The target is a DUF4354 family protein from Pseudomonas.

Target sequence: MKNAMALTLAGLLAAPSLGFAAAPDAVMVFARQGDKGSVSVGDKHFRTQAFKVRLVNAAKSEISLKNSCLVAQSAAGQSFRLDTVDEELTADTLKPGASVEGDAIFASEDDAVYGASLVRLSDRCK

Starting nanobody, numbered sequentially: QVQLQESGGGLVQAGGSLRLSCAASGFTARPFVTGWYRQAPGKEREFVAAIFWSGSPNYADSVKGRFTISRDNAKNTVYLQMNSLKPEDTAVYYCAAITLTASGNTEYWGQGTQVTVSS

Backbone model:
């Protein structure tokens, strides 16, 4: 009933693949909160949160953004889909080392969007 | 340059139907919402219907069940199907779109199309 062999595991990650990258994993997203706002349409009232966003292709190959979209997320895990972006953020591709920057605006019918603090790139854009 | 062009207005008898179209051009990103407002003589402009970029519709209470808003993304066109028309629906109908920007929002308006419903 005694035979303790305490061996700390060395968790080794697999080596990264050279020359290949998937858009959500290979594109760095930098985002900072901008202005809060609101808009009313009929009997609906929306709160809006702008972000200044910069996308950087950190891979060694060109990356397609065609099936990717920006998502804002709160610390509580609630996600907000993009409503409006600057034209610069609508690029179809990014060359290696390239970056684009612009404003992205997210909305919710309540004030939950004001809690959004993180922006990420998603491949689920429906 | 952003443009909204309405069409499909006209004269119709009560109980009849019309379909309005709003063709959009010049947007570099999808509008947050596109919709319809109307203004009758001597009255304030009022909300009729809107469709959000998500596809979700919203209607004024006075038109629910009679009007249907829809969108054809391939044509960049929003439609308002107006059924069971009443004389009270007589107005100039305006297409409008709202885009959100970092510093606020921007509204775009069409020129309007006349709808006249006779008894």
């Amino acid at each position: 009933m005694k035979n303790a062999m305490a061996l700390t595991l060395a968790g080794l990650l697999a080596a990264p693949s050279l020359g290949f990258a998937a858009a959500p994993d290979a594109v760095m997203v930098f985002a900072r909160q901008g202005d809060k706002g609101s808009v009313s349409v009929g009997d609906k009232h929306f709160r809006t949160q702008a972000f200044k966003v910069r996308l950087v292709n950190a891979a060694k190959s060109e990356i397609s953004l065609k099936n990717s979209c920006l998502v804002a997320q709160s610390a509580a895990g609630q996600s907000f889909r993009l409503d409006t972006v600057d034209e610069e953020l609508t690029a179809d591709t990014l060359k290696p080392g390239a970056s684009v920057e612009g404003d992205a605006i997210f909305a919710s019918e309540d004030d939950a969007v004001y809690g959004a603090s993180l922006v990420r790139l998603s491949d689920r854009c429906k | 340059q952003v443009q909204l062009q309405e069409s499909g207005g006209g004269l119709v008898q009560a109980g009849g139907s019309l379909r309005l179209s709003c063709a959009a051009s010049g947007f570099t990103a999808r509008p947050f919402v596109t919709g319809w407002y109307r203004q009758a003589p001597g009255k304030e402009r009022e909300f009729v219907a809107a469709i959000f970029w998500s596809g979700s519709p919203n209607y004024a209470d006075s038109v629910k069940g009679r009007f249907t808003i829809s969108r054809d993304n391939a044509k960049n066109t929003v439609y308002l199907q107006m059924n069971s028309l009443k004389p009270e629906d007589t107005a100039v109908y305006y297409c409008a779109a709202i885009t959100l920007t970092a510093s606020g929002n921007t509204e775009y308006w069409g020129q309007g199309t006349q709808v006249t419903v006779s008894s």

All structures and changes in binding described here come from computation, not from measurement.

## Variant 1: F32G/F52L/I98P/L100Y

These replacements span all three binder CDRs. In the starting parent, F32 touches target V39, F46 and D83; F52 touches V41, K44 and F46; I98 touches V39; and L100 touches T48 and I105. Predicted binding is greatly reduced. No reliable pose emerges, and no single replacement can be blamed.

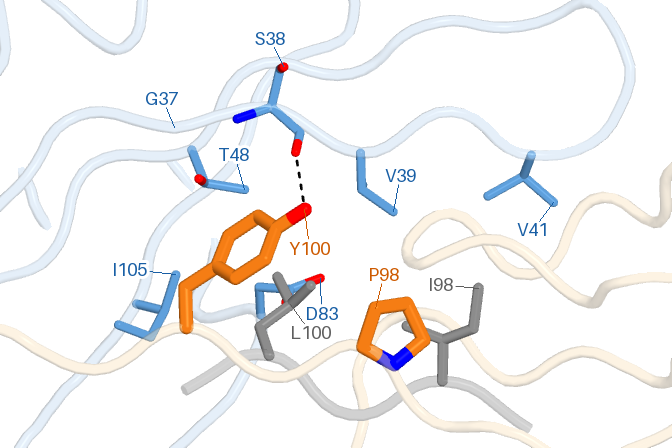
L100Y and I98P near target V39, T48 and I105, with old side chains gray, new ones orange and target residues blue. Dashes in these pictures mark polar contacts in a single prediction; the text counts only contacts that most of the models share.

## Variant 2: W53E

Binder W53, in CDR2, rests against target L82 and D83. With glutamate, predicted binding is essentially unchanged, and the parent stays. E53 forms a salt bridge to target R81 but lies near the negative D83, so attraction and repulsion may cancel.

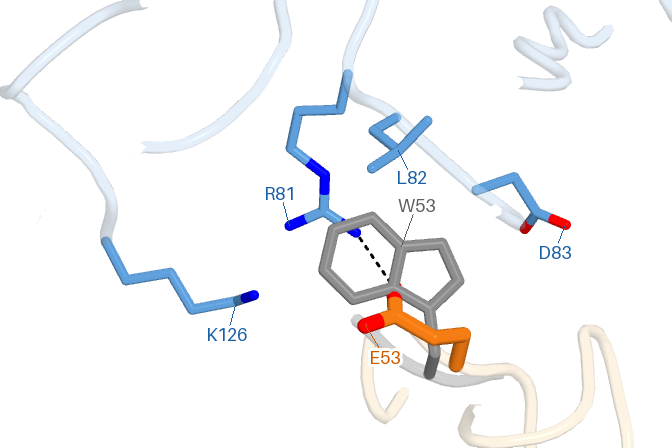
W53E beside target R81, L82 and D83.

## Variant 3: V33A/W53S/N58K/E107D

Binder V33 contacts target V41, W53 contacts L82 and D83, and N58 hydrogen-bonds to D43 while leaning on K44. Binder E107 has no stable partner. The calculation rates this set level with the parent, which is retained. A33 still reaches V41, S53 hydrogen-bonds to D83, and K58 forms a salt bridge with D43. Individual gains and losses could be masking one another.

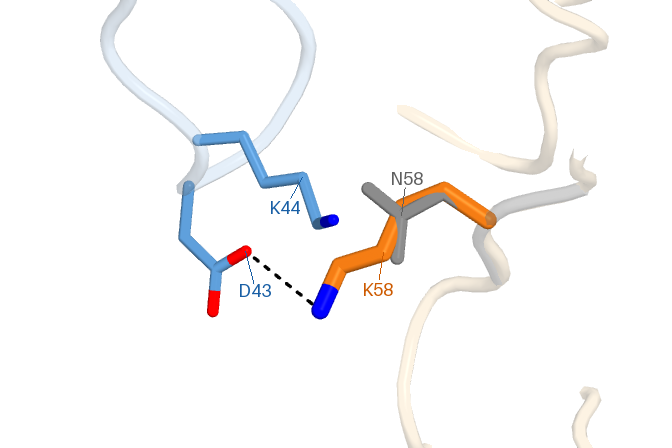
N58K near target D43 and K44, with the old binder overlaid on the new pose.

## Variant 4: F52W

Binder F52, in CDR2, lies against target V41, K44 and F46. Computed binding goes up with tryptophan, and this variant becomes the parent. The larger ring keeps those partners and adds V39, while binder F32 gains target A107, W53 gains F46, and S56 hydrogen-bonds to K44. Broader coverage of this largely nonpolar strand surface probably helps.

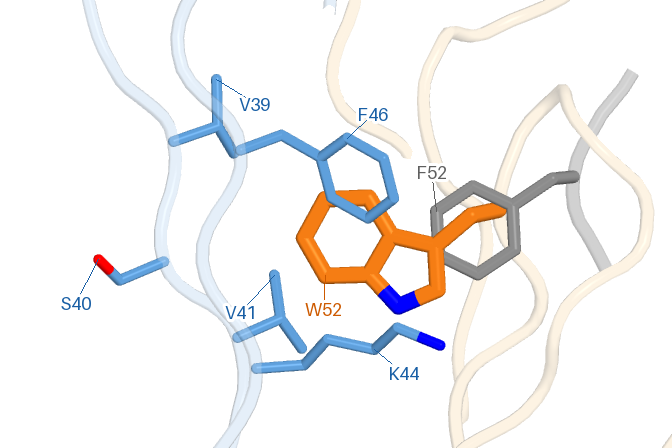
F52W among target V39, V41, K44 and F46.

## Variant 5: W52M

Methionine replaces the binder tryptophan that spans target V39, V41, K44 and F46. The variant is inferior by the score, so W52 stays. M52 reaches only F46, and the hydrogen bond from binder S56 disappears. A slender, flexible chain apparently covers this patch less well than either aromatic ring.

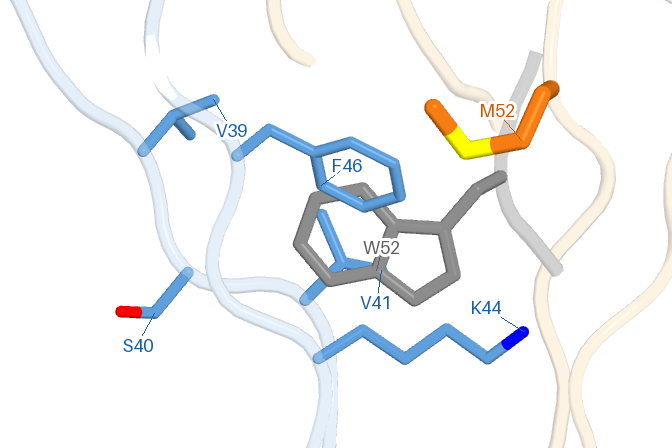
W52M among target V39, V41, K44 and F46.

## Variant 6: N58L

In the parent's CDR2, N58 hydrogen-bonds to target D43 and the V41 backbone, and touches K44. Leucine is disfavored by the calculation and set aside. It contacts V41 and K44 but can make neither hydrogen bond, and binder W52 loses V39 and K44. New contacts elsewhere, including a backbone hydrogen bond between binder T28 and target E87, seem not to compensate.

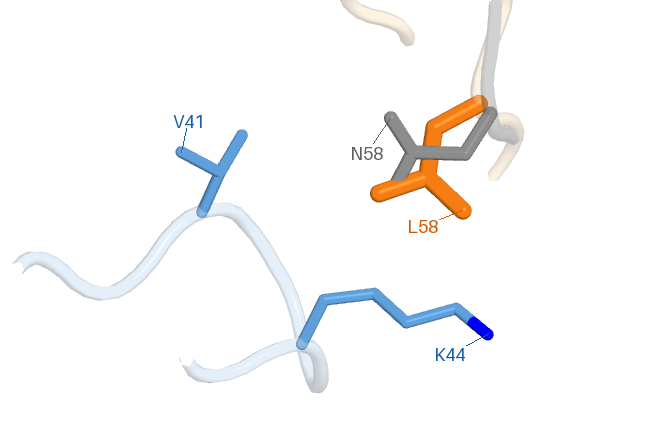
N58L near target V41 and K44, with the old binder overlaid on the new pose.

## Variant 7: I98T

Binder I98, in CDR3, sits against target V39. Threonine leaves predicted binding about the same and is not adopted. The smaller, more polar side chain only grazes V39, suggesting that this particular contact contributes little.

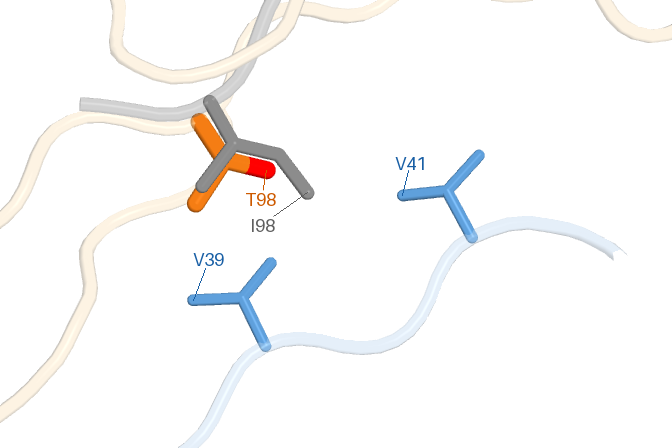
I98T beside target V39 and V41.

## Variant 8: N105H

Binder N105, also in CDR3, hydrogen-bonds to the backbone of target S38. Predicted binding is improved with histidine, which joins W52 in the parent. H105 gives up that bond and lies against target V39. Covering a nonpolar side chain with a ring may be worth more here than a hydrogen bond for which water competes.

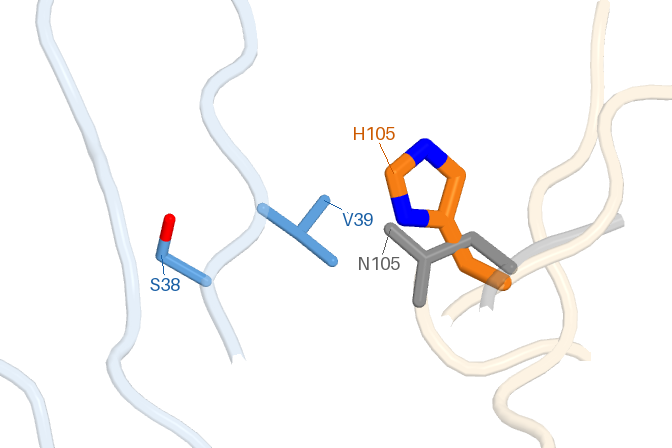
N105H beside target S38 and V39.

## Variant 9: A50V

Binder A50, in CDR2, makes only glancing contact with target V41. Computed binding goes down sharply with valine, so alanine stays. V50 does press on V41, but binder F47 loses its own contact there, and W52 loses target V39 and K44. The branched side chain probably crowds its neighbors out of position.

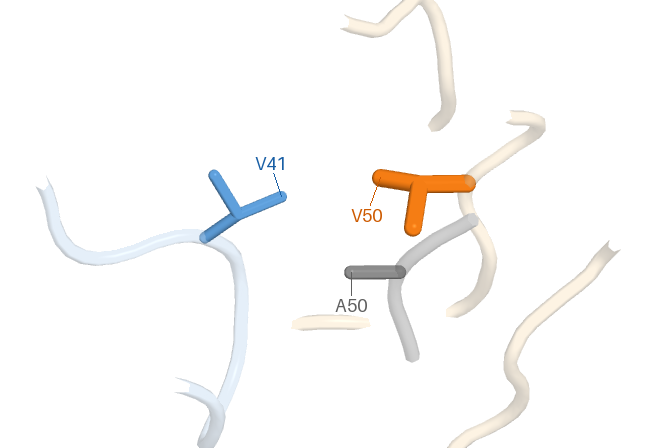
A50V beside target V41.

## Variant 10: S103G

Binder S103, in CDR3, just brushes target D35. The calculation has no clear preference for glycine, and the parent stands. G103 lightly skims target D35, K36 and G37, while binder A102 loses target D103. This part of the loop appears peripheral.

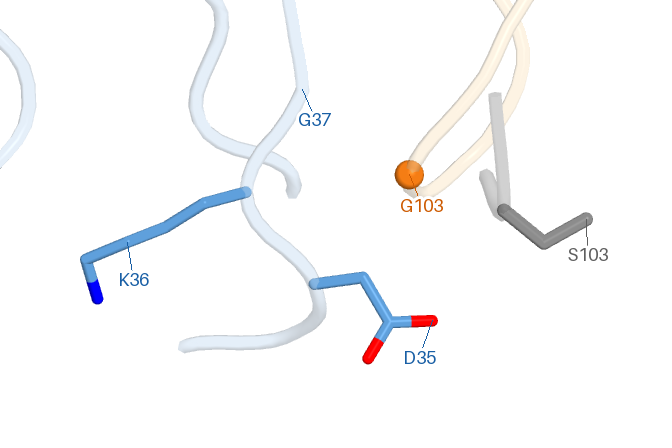
S103G near target D35, K36 and G37.

## Variant 11: N58Q

Glutamine lengthens the binder amide that hydrogen-bonds to target D43 and the V41 backbone. Predicted binding is practically unchanged, and N58 is kept. Q58 preserves the backbone bond and the K44 contact, although the D43 bond goes, as does the bond from binder S56 to K44. Set beside leucine, this suggests that the backbone bond matters more than the one to D43.

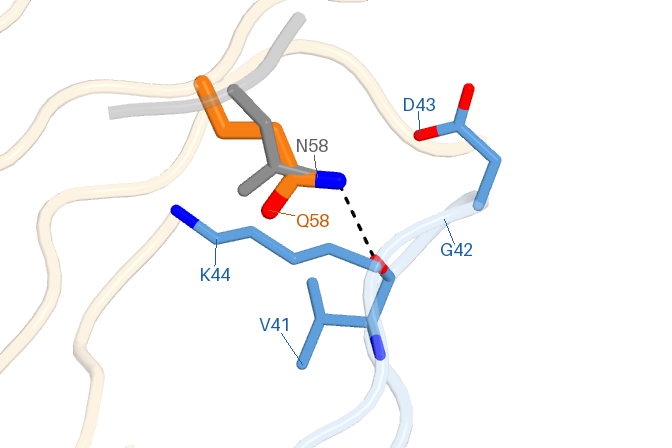
N58Q beside target V41, G42, D43 and K44.

## Variant 12: F32L

Binder F32, in CDR1, nestles among target V39, F46, D83 and A107. Leucine is strongly disfavored by the calculation and goes no further. Of those partners it loses only A107, so the contacts alone hardly explain the size of the drop. A flat aromatic ring may fit beside F46 more closely than a branched chain.

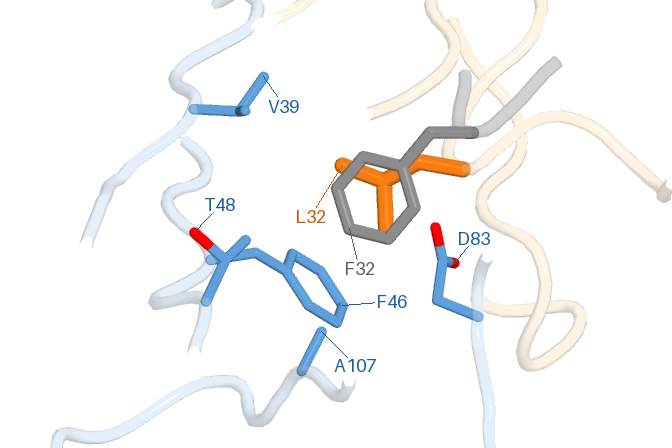
F32L among target V39, F46, D83 and A107.

## Variant 13: N58E

An acid replaces the binder's neutral amide, the hydrogen-bond partner of target D43 and the V41 backbone. The variant is far inferior by the score, leaving the parent in place. E58 keeps only the K44 contact, and binder F47, W52 and S56 each lose a contact. Since the similarly sized glutamine is tolerated, the likely causes are negative charge near D43 and the missing hydrogen-bond donor.

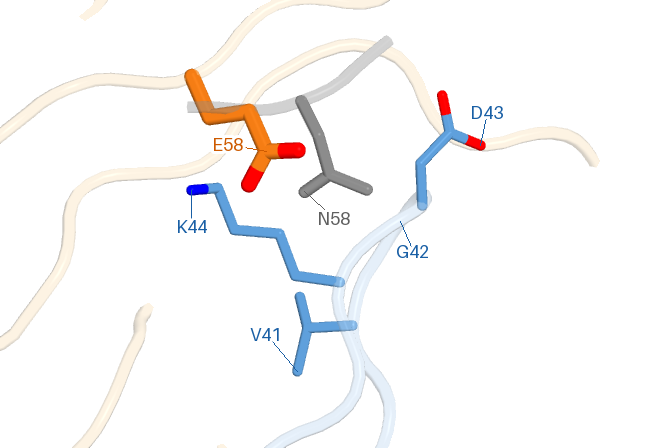
N58E beside target V41, G42, D43 and K44.

## Variant 14: N58D

Aspartate is the charged counterpart, alike in size, of binder N58, which engages target V41, D43 and K44. Computed binding falls steeply, and asparagine remains. D58 forms a salt bridge with K44, yet both hydrogen bonds vanish, along with the same neighboring contacts as with glutamate. Chemistry rather than length seems to be the problem.

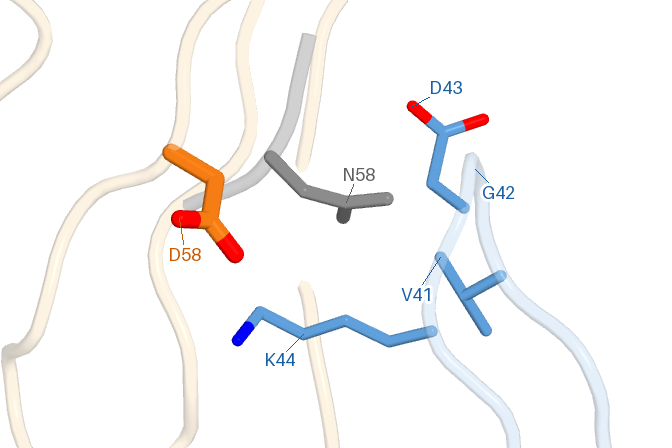
N58D beside target V41, G42, D43 and K44.

## Variant 15: V33A/W52F/S54D/S103G

Binder V33 touches target V41, W52 covers V39, V41, K44 and F46, S54 has no lasting contact, and S103 grazes D35. The combination is favored by the calculation and becomes the parent. A33 keeps V41, F52 keeps all but V39, D54 finds no stable partner, and G103 remains marginal. Binder S56, I98 and A102 each lose a contact, so the contacts do not explain the gain. S103G alone is neutral and tryptophan beats phenylalanine in an earlier parent, but no replacement here can be credited individually.

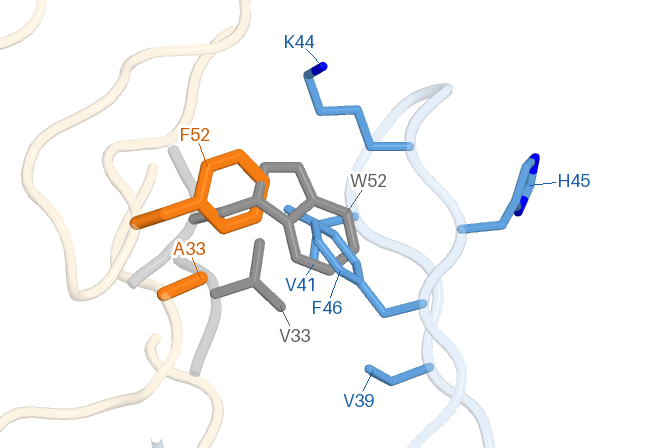
W52F and V33A near target V39, V41, K44 and F46.

## Variant 16: F32H/W53R/N58E/G103D

In this parent, F32 contacts target V39, F46 and D83; W53 rests on R81; N58 engages V41, D43 and K44; and G103 skims D35 through G37. Predicted binding is reduced, and the parent is kept. H32 and R53 both hydrogen-bond to D83, the latter through the target backbone, but H32 loses V39. Binder D103 scarcely reaches D35, and E58 brings its negative charge close to D43. That repulsion fits the result for N58E alone, though the other replacements may contribute.

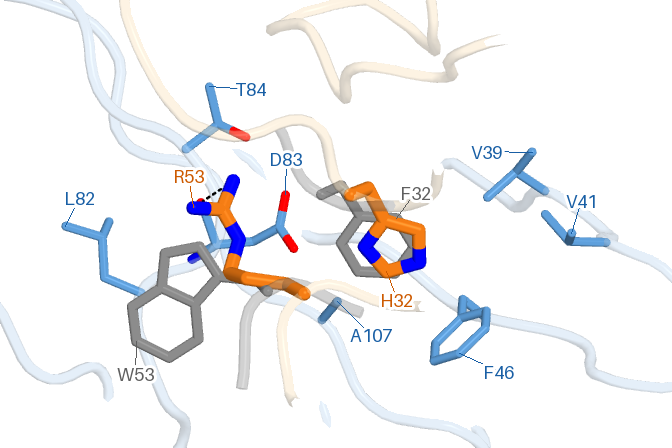
F32H and W53R near target V39, F46 and D83.

## The final design and what the target wants

The best design is variant 15, which carries V33A/S54D/S103G/N105H relative to the start. Its predicted binding is greatly improved, and its interface is modelled with moderate confidence.

Final sequence: QVQLQESGGGLVQAGGSLRLSCAASGFTARPFATGWYRQAPGKEREFVAAIFWDGSPNYADSVKGRFTISRDNAKNTVYLQMNSLKPEDTAVYYCAAITLTAGGHTEYWGQGTQVTVSS

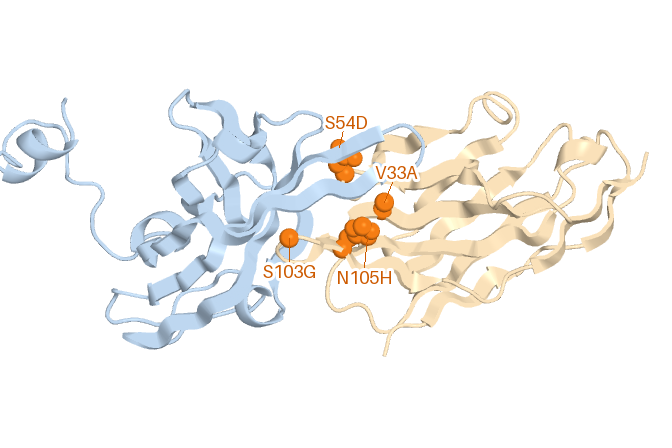
The final complex, with the target pale blue, the binder pale orange and side chains that differ from the start as orange spheres.

The predictions favor a binder that covers target V39, V41 and F46 with rings: phenylalanine at binder position 32, phenylalanine or tryptophan at 52, and histidine at 105. Beside target V41, they favor a small alanine at 50, and alanine also fits at 33. At 58 they favor a neutral amide, asparagine or glutamine, that can hydrogen-bond to the V41 backbone.

Binder positions 53, 98 and 103 tolerate the single replacements tried. Binder T28 on target E87, F47 on V41 and G42, and L100 on T48 and I105 complete the modelled interface, but none is tested alone. The calculation argues against an acid or leucine at 58, added bulk at 50, and aliphatic replacements for the rings at 32 and 52.